User: The target is Carrier domain-containing protein.

Target sequence: MRDEVRAFVLAQLQDMNYDVEGVDDQTTLGPAGVDLESLALADLSVRVEDRFGVRFSDDESEQLALMTVGEFTAEVAGRVAQQV

Starting binder: SSEELLEEFEEFLEKIKNSKFFKEGKEEIKKIADIFSNPTARAILKGLRQFLRGKSEEEIEKVLDRFEEELGDLFSEEVLKELREDILEKARNR

This is the structural model for those sequences.
């Protein structure tokens, strides 16, 4: 599950025209890493919500902006595991 | 300043209008009774709420006026009213 989530996230970032070369689990989503602006994070969040059947609240969105790719991936995978 | 805020928001609006999710999904927003099931509507509203995080009530009012002018016809009057009330209420309570 984590590998599937990671692959999907990287594919979406690339689809949104972000450079994914060199991105790993320690790469932050914020300015020091991928540098997702607020709209891009919202777009990614919605794509993940629909692909994996999860939902992020407004309070959770602030936490997502502070995560690394690895942390985001683990959070999504953990929520998917909780569904079943 | 007020001018800098609105210039920043104009860039935000242009990014929405040029995005793949908006170009592909905007026609469906008007046709769906439950806009929160619509991914384009969710992305727009999530982005707007994040843009407004930490702004004053006065700043929020200015941004929401501009949002409604540019993209307001995508949403029902009821949705726009509830959105404004919720965002302003949360700003008062922080």
């Amino acid at each position: 599950m984590r590998d599937e989530v990671r692959a999907f996230v990287l594919a979406q970032l690339q689809d949104m025209n972000y450079d994914v070369e060199g991105v790993d689990d320690q790469t932050t989503l914020g300015p020091a890493g991928v540098d997702l602006e607020s709209l891009a994070l919202a777009d990614l969040s919605v794509r993940v919500e629909d692909r994996f059947g999860v939902r992020f609240s407004d309070d959770e969105s602030e936490q997502l902006a502070l995560m690394t790719v690895g942390e985001f991936t683990a959070e999504v995978a953990g929520r998917v595991a909780q569904q079943v | 300043s007020s001018e800098e805020l609105l210039e920043e928001f104009e860039e935000f609006l242009e990014k929405i209008k040029n995005s793949k999710f908006f170009k592909e999904g905007k026609e469906e927003i008007k046709k769906i009774a439950d806009i929160f099931s619509n991914p384009t509507a969710r992305a727009i509203l999530k982005g707007l709420r994040q843009f407004l995080r930490g702004k004053s009530e006065e700043e929020i009012e200015k941004v929401l006026d501009r949002f409604e002018e540019e993209l307001g016809d995508l949403f029902s009057e009821e949705v726009l009213k509830e959105l404004r009330e919720d965002i302003l209420e949360k700003a008062r309570n922080r």

All structures and outcomes here come from prediction rather than measurement. With the starting binder as the template, how does R42V/Q50M/R53F/K90S fare?

Reply: It scores far below the template and has no reliable predicted pose. The swaps remove the binder's Arg42, Arg53 and Lys90, which formed salt bridges with target Glu49, Asp50, Glu62 and Asp58. Losing so much positive charge against an acidic surface is a plausible cause.

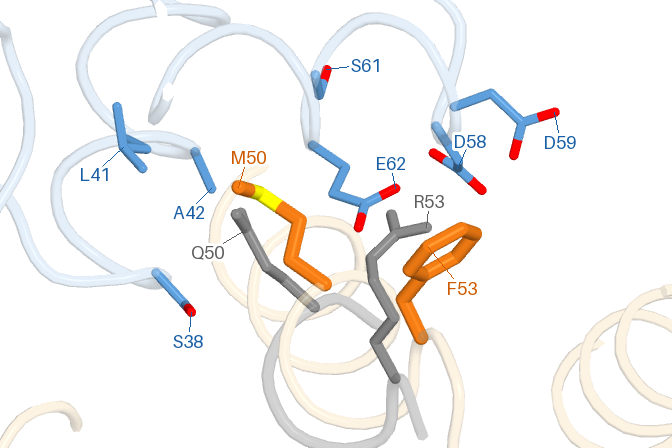
Q50M/R53F near target Ser38, Asp58 and Glu62, with old side chains gray, new ones orange and target residues blue. Only one of the repeated predictions is pictured each time, with dashes for its possible hydrogen bonds; some don't hold up in repeat predictions, and the text doesn't count them.

User: What about F36D/Q50L?

Reply: This candidate scores far above the template and takes its place. Binder Gln50 rested only against target Ser38, whereas Leu50 also reaches Leu41, Ala42 and Glu62, covering a partly nonpolar patch. In a binder loop, Phe36 had no lasting contact, but Asp36 makes a salt bridge and a backbone hydrogen bond with target Arg55. Either swap, or both, could account for the gain.

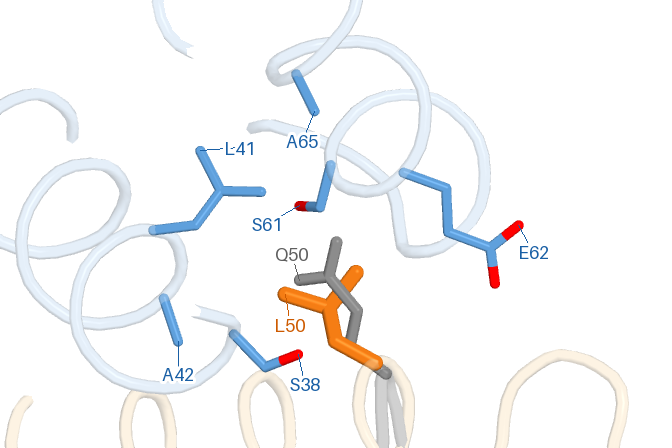
Q50L beside target Ser38, Leu41, Ala42 and Glu62.

User: How does R53K/K90V do?

Reply: It scores below the template. Binder Lys53 keeps arginine's contact with target Glu62 and adds a salt bridge, while Val90 loses lysine's faint contact with target Asp58. Elsewhere, binder Asp36 loses its salt bridge to target Arg55, which may outweigh the new one.

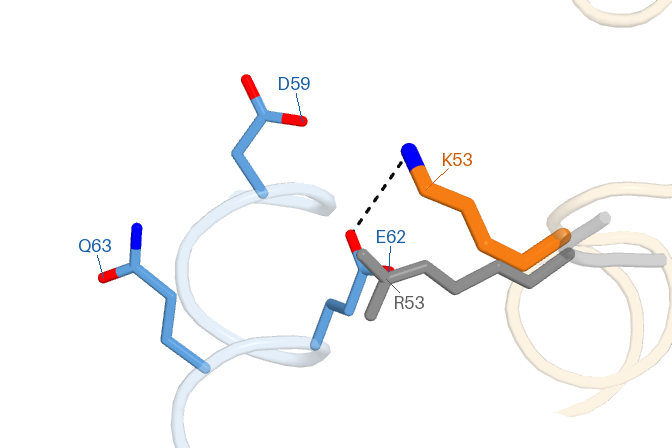
R53K near target Asp59, Glu62 and Gln63.

User: And D36T/P39I?

Reply: That pair scores far below the template. Binder Ile39 settles against target Val46 and Asp50, which proline only grazed, but neutral Thr36 gives up both of aspartate's bonds to target Arg55. The added packing apparently cannot compensate, and removing proline might also disturb helix 3.

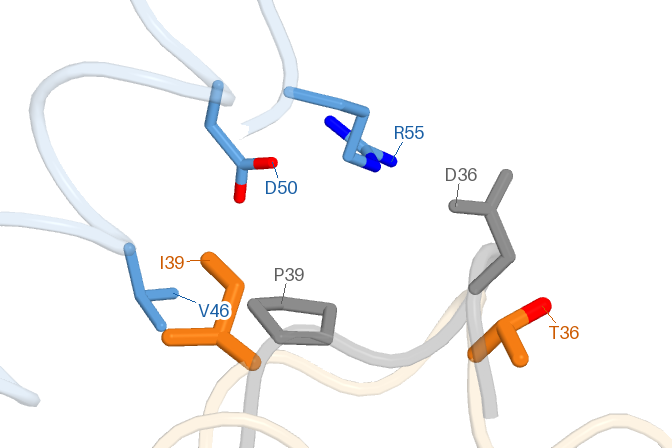
D36T/P39I with target Val46, Asp50 and Arg55.

User: What happens with K15E/A33P/I35L/L50E?

Reply: The candidate scores below the template. Binder Lys15 paired with target Glu37, where Glu15 now places a like charge. Binder Glu50 retains only target Ser38 from leucine's patch. Both changes look unfavorable, while positions 33 and 35 have no persistent target contact before or after.

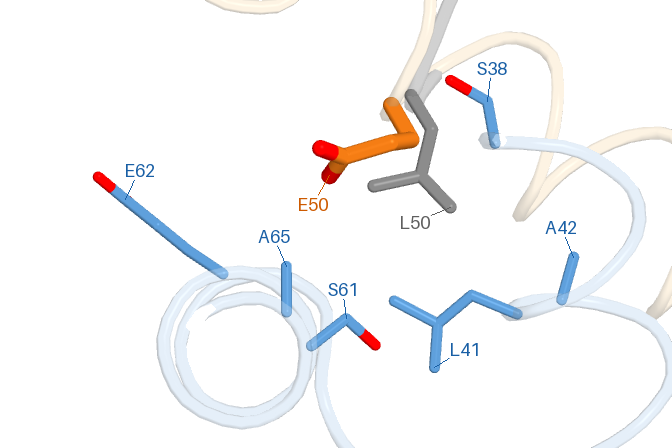
L50E beside target Ser38, Leu41, Ala42 and Glu62.

User: How about K20N/R53N?

Reply: It scores below the template. Binder Asn20 loses lysine's salt bridge to target Asp15, while Asn53 touches target Glu62 as arginine did. Shedding two positive charges probably suits this acidic target poorly.

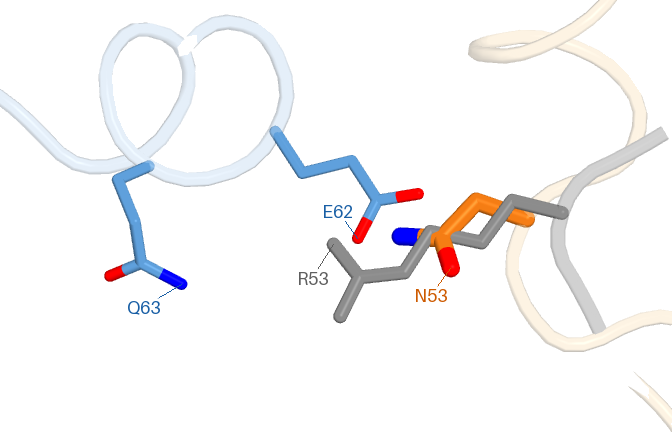
R53N near target Glu62 and Gln63.

User: What does K26E/A43V/G47P/V79Q do?

Reply: This set scores below the template. Binder Val43 adds target Ala42 and Asp43 to alanine's contact with Val46, and Pro47 presses on target Ala42, which glycine only skimmed. However, binder Arg49 loses its salt bridge to target Asp58, and binder Phe21 and Leu50 lose some packing. Proline within helix 3 may distort the binding face. Positions 26 and 79 stay off the interface.

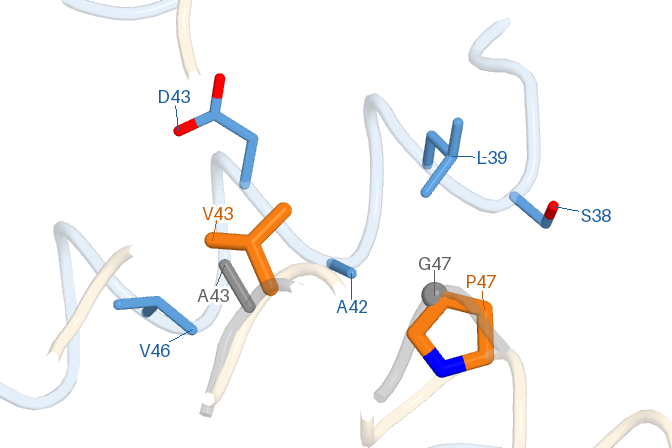
A43V/G47P near target Ala42, Asp43 and Val46.

User: And K15Y/R42F/L50F/R53K?

Reply: It scores far below the template, with no dependable placement on the target. Aromatic rings replace binder Leu50 as well as Lys15 and Arg42, which paired with target Glu37, Glu49 and Asp50. Lost charge and added bulk are both suspects.

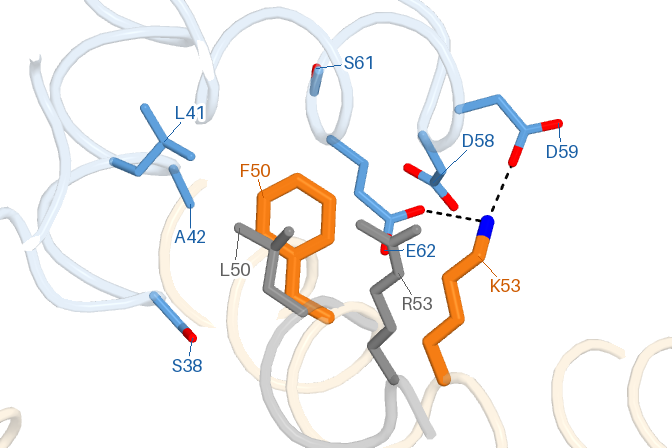
L50F/R53K near target Ser38, Leu41 and Glu62.

User: Where does K15E/L50R land?

Reply: It scores far below the template. Binder Glu15 again trades a salt bridge for likely repulsion from target Glu37. Binder Arg50 keeps target Ser38 and Leu41 but loses Ala42 and Glu62, suggesting that even positive charge is a poor substitute for leucine here.

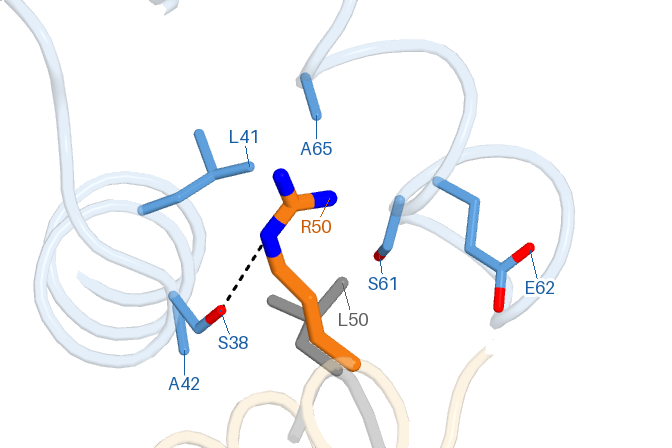
L50R beside target Ser38, Leu41, Ala42 and Glu62.

User: What about K15N/F21M/K46R/R49K?

Reply: This candidate scores about level with the template, which stays. Binder Asn15 hydrogen-bonds to target Glu37 in place of the salt bridge, Met21 preserves packing against target Leu39 and Asp43, and Lys49 still pairs with target Asp58. Binder Arg46 keeps lysine's bonds to target Glu49, Ser61 and the Phe56 backbone and adds one to Ser45, although binder Asp36 loses its backbone hydrogen bond. Largely preserved chemistry fits the even result.

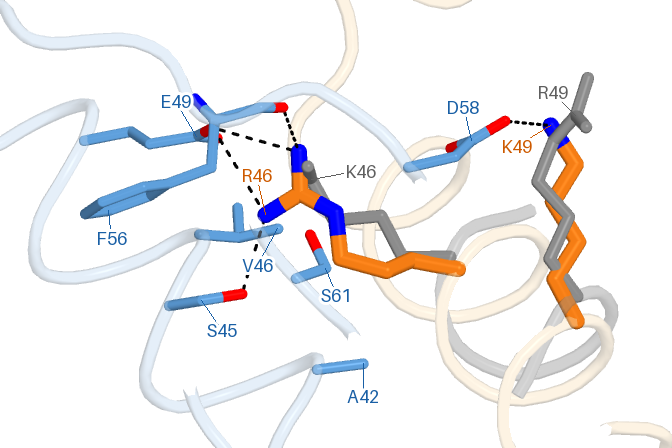
K46R/R49K with target Ser45, Glu49, Phe56, Asp58 and Ser61.

User: How does K46Y/F51Y fare?

Reply: The pair scores far below the template. Binder Tyr46 hydrogen-bonds to target Glu49 and the Phe56 backbone, but lacks lysine's salt bridge to Glu49 and its bond to Ser61. Binder position 51 only brushes target Ser38 either way, so the change at 46 is the likelier cause.

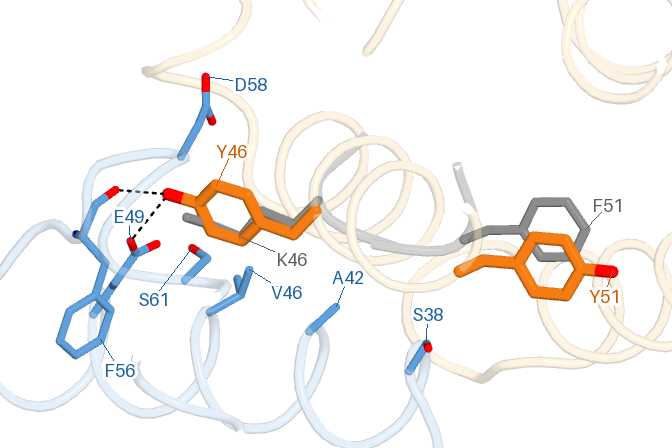
K46Y/F51Y near target Ser38, Glu49, Phe56 and Ser61.

User: And R42Y/L50H?

Reply: It scores far below the template, and its pose is too uncertain to read. Tyrosine lacks the charge that paired binder Arg42 with target Glu49 and Asp50, and histidine is more polar than the leucine that covered target Leu41 and Ala42. Either could matter.

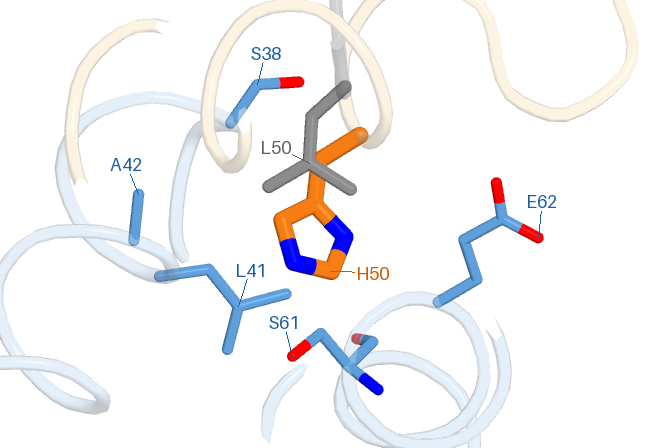
L50H beside target Ser38, Leu41 and Ala42.

User: What comes of F12Y/R42M/R49I/R53I?

Reply: This candidate also scores far below the template, without a trustworthy pose. Three binder arginines go, including those bridging to target Glu49, Asp50 and Asp58, and the ring that lay against target Leu39 gains a hydroxyl. Charge loss is a reasonable explanation, though no swap is isolated.

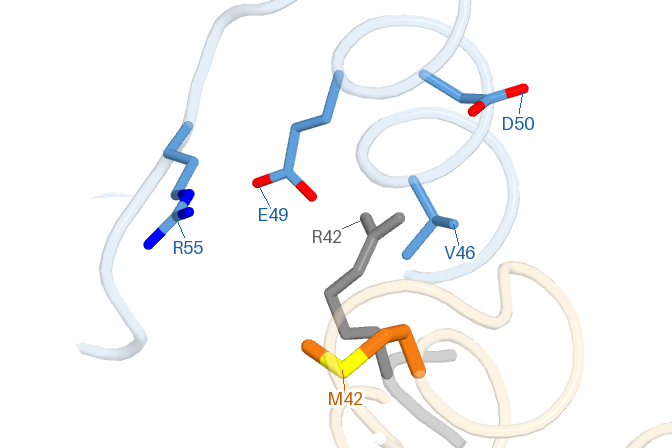
R42M near target Val46, Glu49, Asp50 and Arg55.

User: How about D36W/R53Y?

Reply: It scores below the template. Binder Tyr53 maintains arginine's packing against target Glu62, but Trp36 hardly reaches target Arg55. Losing aspartate's bonds there is the clearest change and may explain the drop.

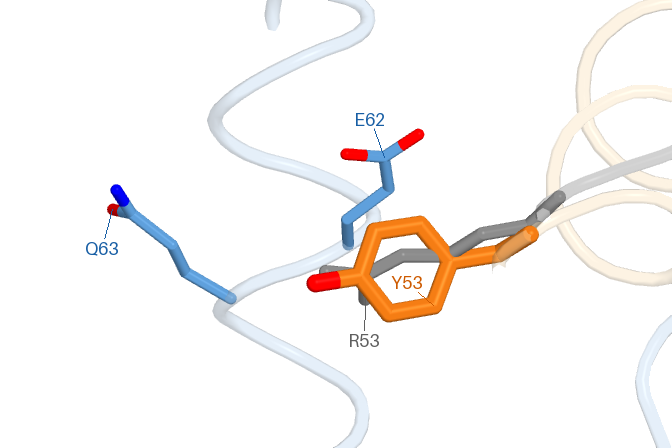
R53Y near target Glu62 and Gln63.

User: What does A43T/K46R/R49I/K90V do?

Reply: It scores above the template and becomes the new one. Binder Ile49 gives up arginine's salt bridge to target Asp58, but it and Val90 both lie against Asp58 and Glu62, where Lys90 only grazed Asp58. Binder Arg46 adds a hydrogen bond to target Ser45, and Thr43 meets target Ala42 and Asp43 instead of Val46.

Elsewhere, binder Arg53 gains target Leu66, while binder Phe21 and Leu50 lose some packing and Asp36 loses its backbone hydrogen bond. K46R and K90V each appear in earlier candidates that bring no gain, so the benefit may depend on the other swaps or on the combination.

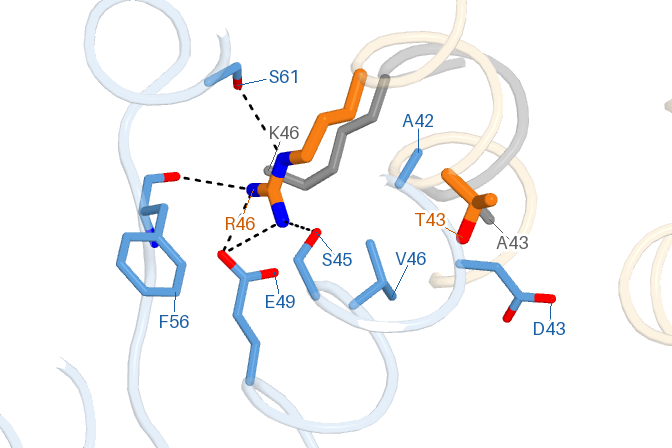
A43T/K46R with target Ala42, Asp43, Ser45, Glu49 and Ser61.

User: And I16N/L50W?

Reply: That scores far below the new template. Binder Trp50 keeps target Ser38 but trades Leu41 and Ala42 for Glu62 and Ala65, and binder Arg46, Ile49 and Arg53 all lose contacts, suggesting crowding. Binder Asn16 still touches target Leu39, though an amide is probably a poorer partner for it than isoleucine.

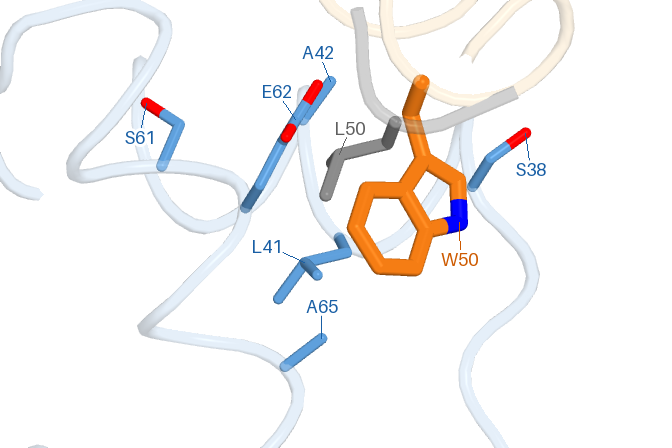
L50W beside target Ser38, Glu62 and Ala65.

User: How does P39H/V90F do?

Reply: The candidate scores far below the template. Binder His39 makes more contact than proline, meeting target Val46 and Arg47 and hydrogen-bonding to Asp50. Binder Phe90 keeps target Glu62 but loses Asp58, and binder Thr43 loses target Ala42. These mixed changes do not readily explain so large a drop.

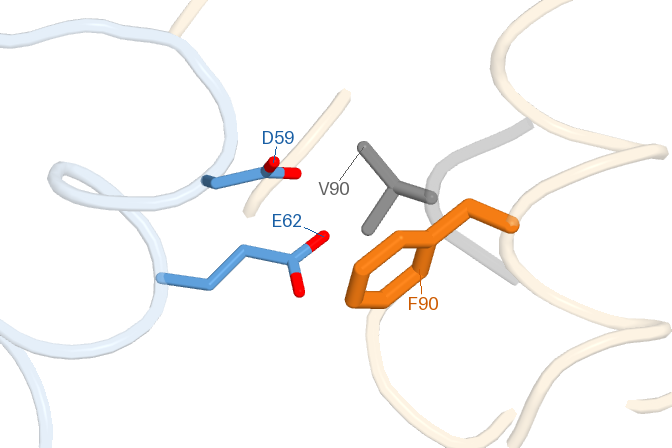
V90F near target Asp59 and Glu62, with the old binder overlaid on the new pose.

User: What about R42M/D86Y?

Reply: It scores far below the template, and the binder sits differently. Where binder Arg42 bridged to target Glu49 and Asp50, Met42 lies against target Ser38, Leu41, Ala42 and Ser61. Binder Asp86 sat near the like charge of target Asp58, whereas Tyr86 hydrogen-bonds to target Asp43. The shift suggests that Arg42 helps set the orientation.

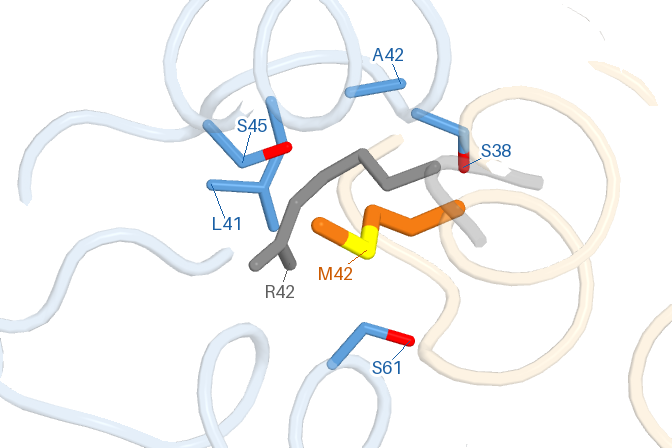
R42M near target Ser38, Leu41, Ala42 and Ser61, with the old binder overlaid on the new pose.

User: Which design is best overall, and what does this target want from a binder?

Reply: The best carries F36D/A43T/K46R/R49I/Q50L/K90V. It scores far above the start and has a confidently predicted interface.

Its sequence: SSEELLEEFEEFLEKIKNSKFFKEGKEEIKKIADIDSNPTARTILRGLILFLRGKSEEEIEKVLDRFEEELGDLFSEEVLKELREDILEVARNR

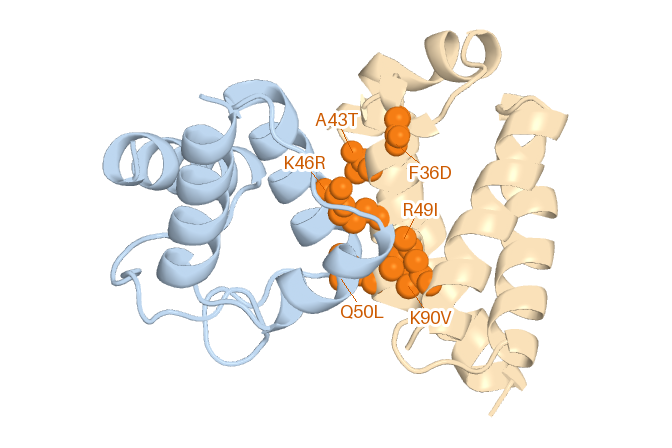
The whole final complex, with the target pale blue, the binder pale orange and side chains that differ from the start as orange spheres.

The predictions favor an interface built on binder helix 3, with positive charge beside compact nonpolar packing. Binder Arg42 pairs with target Glu49 and Asp50, and every candidate replacing it scores far below its template, though always with other swaps present. Position 46 suits arginine or lysine, reaching target Glu49, Ser61 and the Phe56 backbone. Position 50 suits leucine, covering target Ser38, Leu41 and Ala42.

Around that center, binder Phe12, Ile16 and Phe21 give target Leu39 hydrophobic cover, and binder Lys15 pairs with target Glu37. Binder Ile49, Val90 and Arg53 gather around target Glu62, while Thr43 rests on target Ala42 and Asp43. Aspartate appears preferred at binder position 36, although its bonds to target Arg55 are not a steady feature of the final model.

The predictions disfavor candidates that strip several positive charges without compensating contacts, put an acid at binder position 15 or tyrosine at 46, place charged or aromatic side chains at 50, replace Pro39, or introduce proline at 47. Because the swaps always come in groups, each of these preferences remains an inference.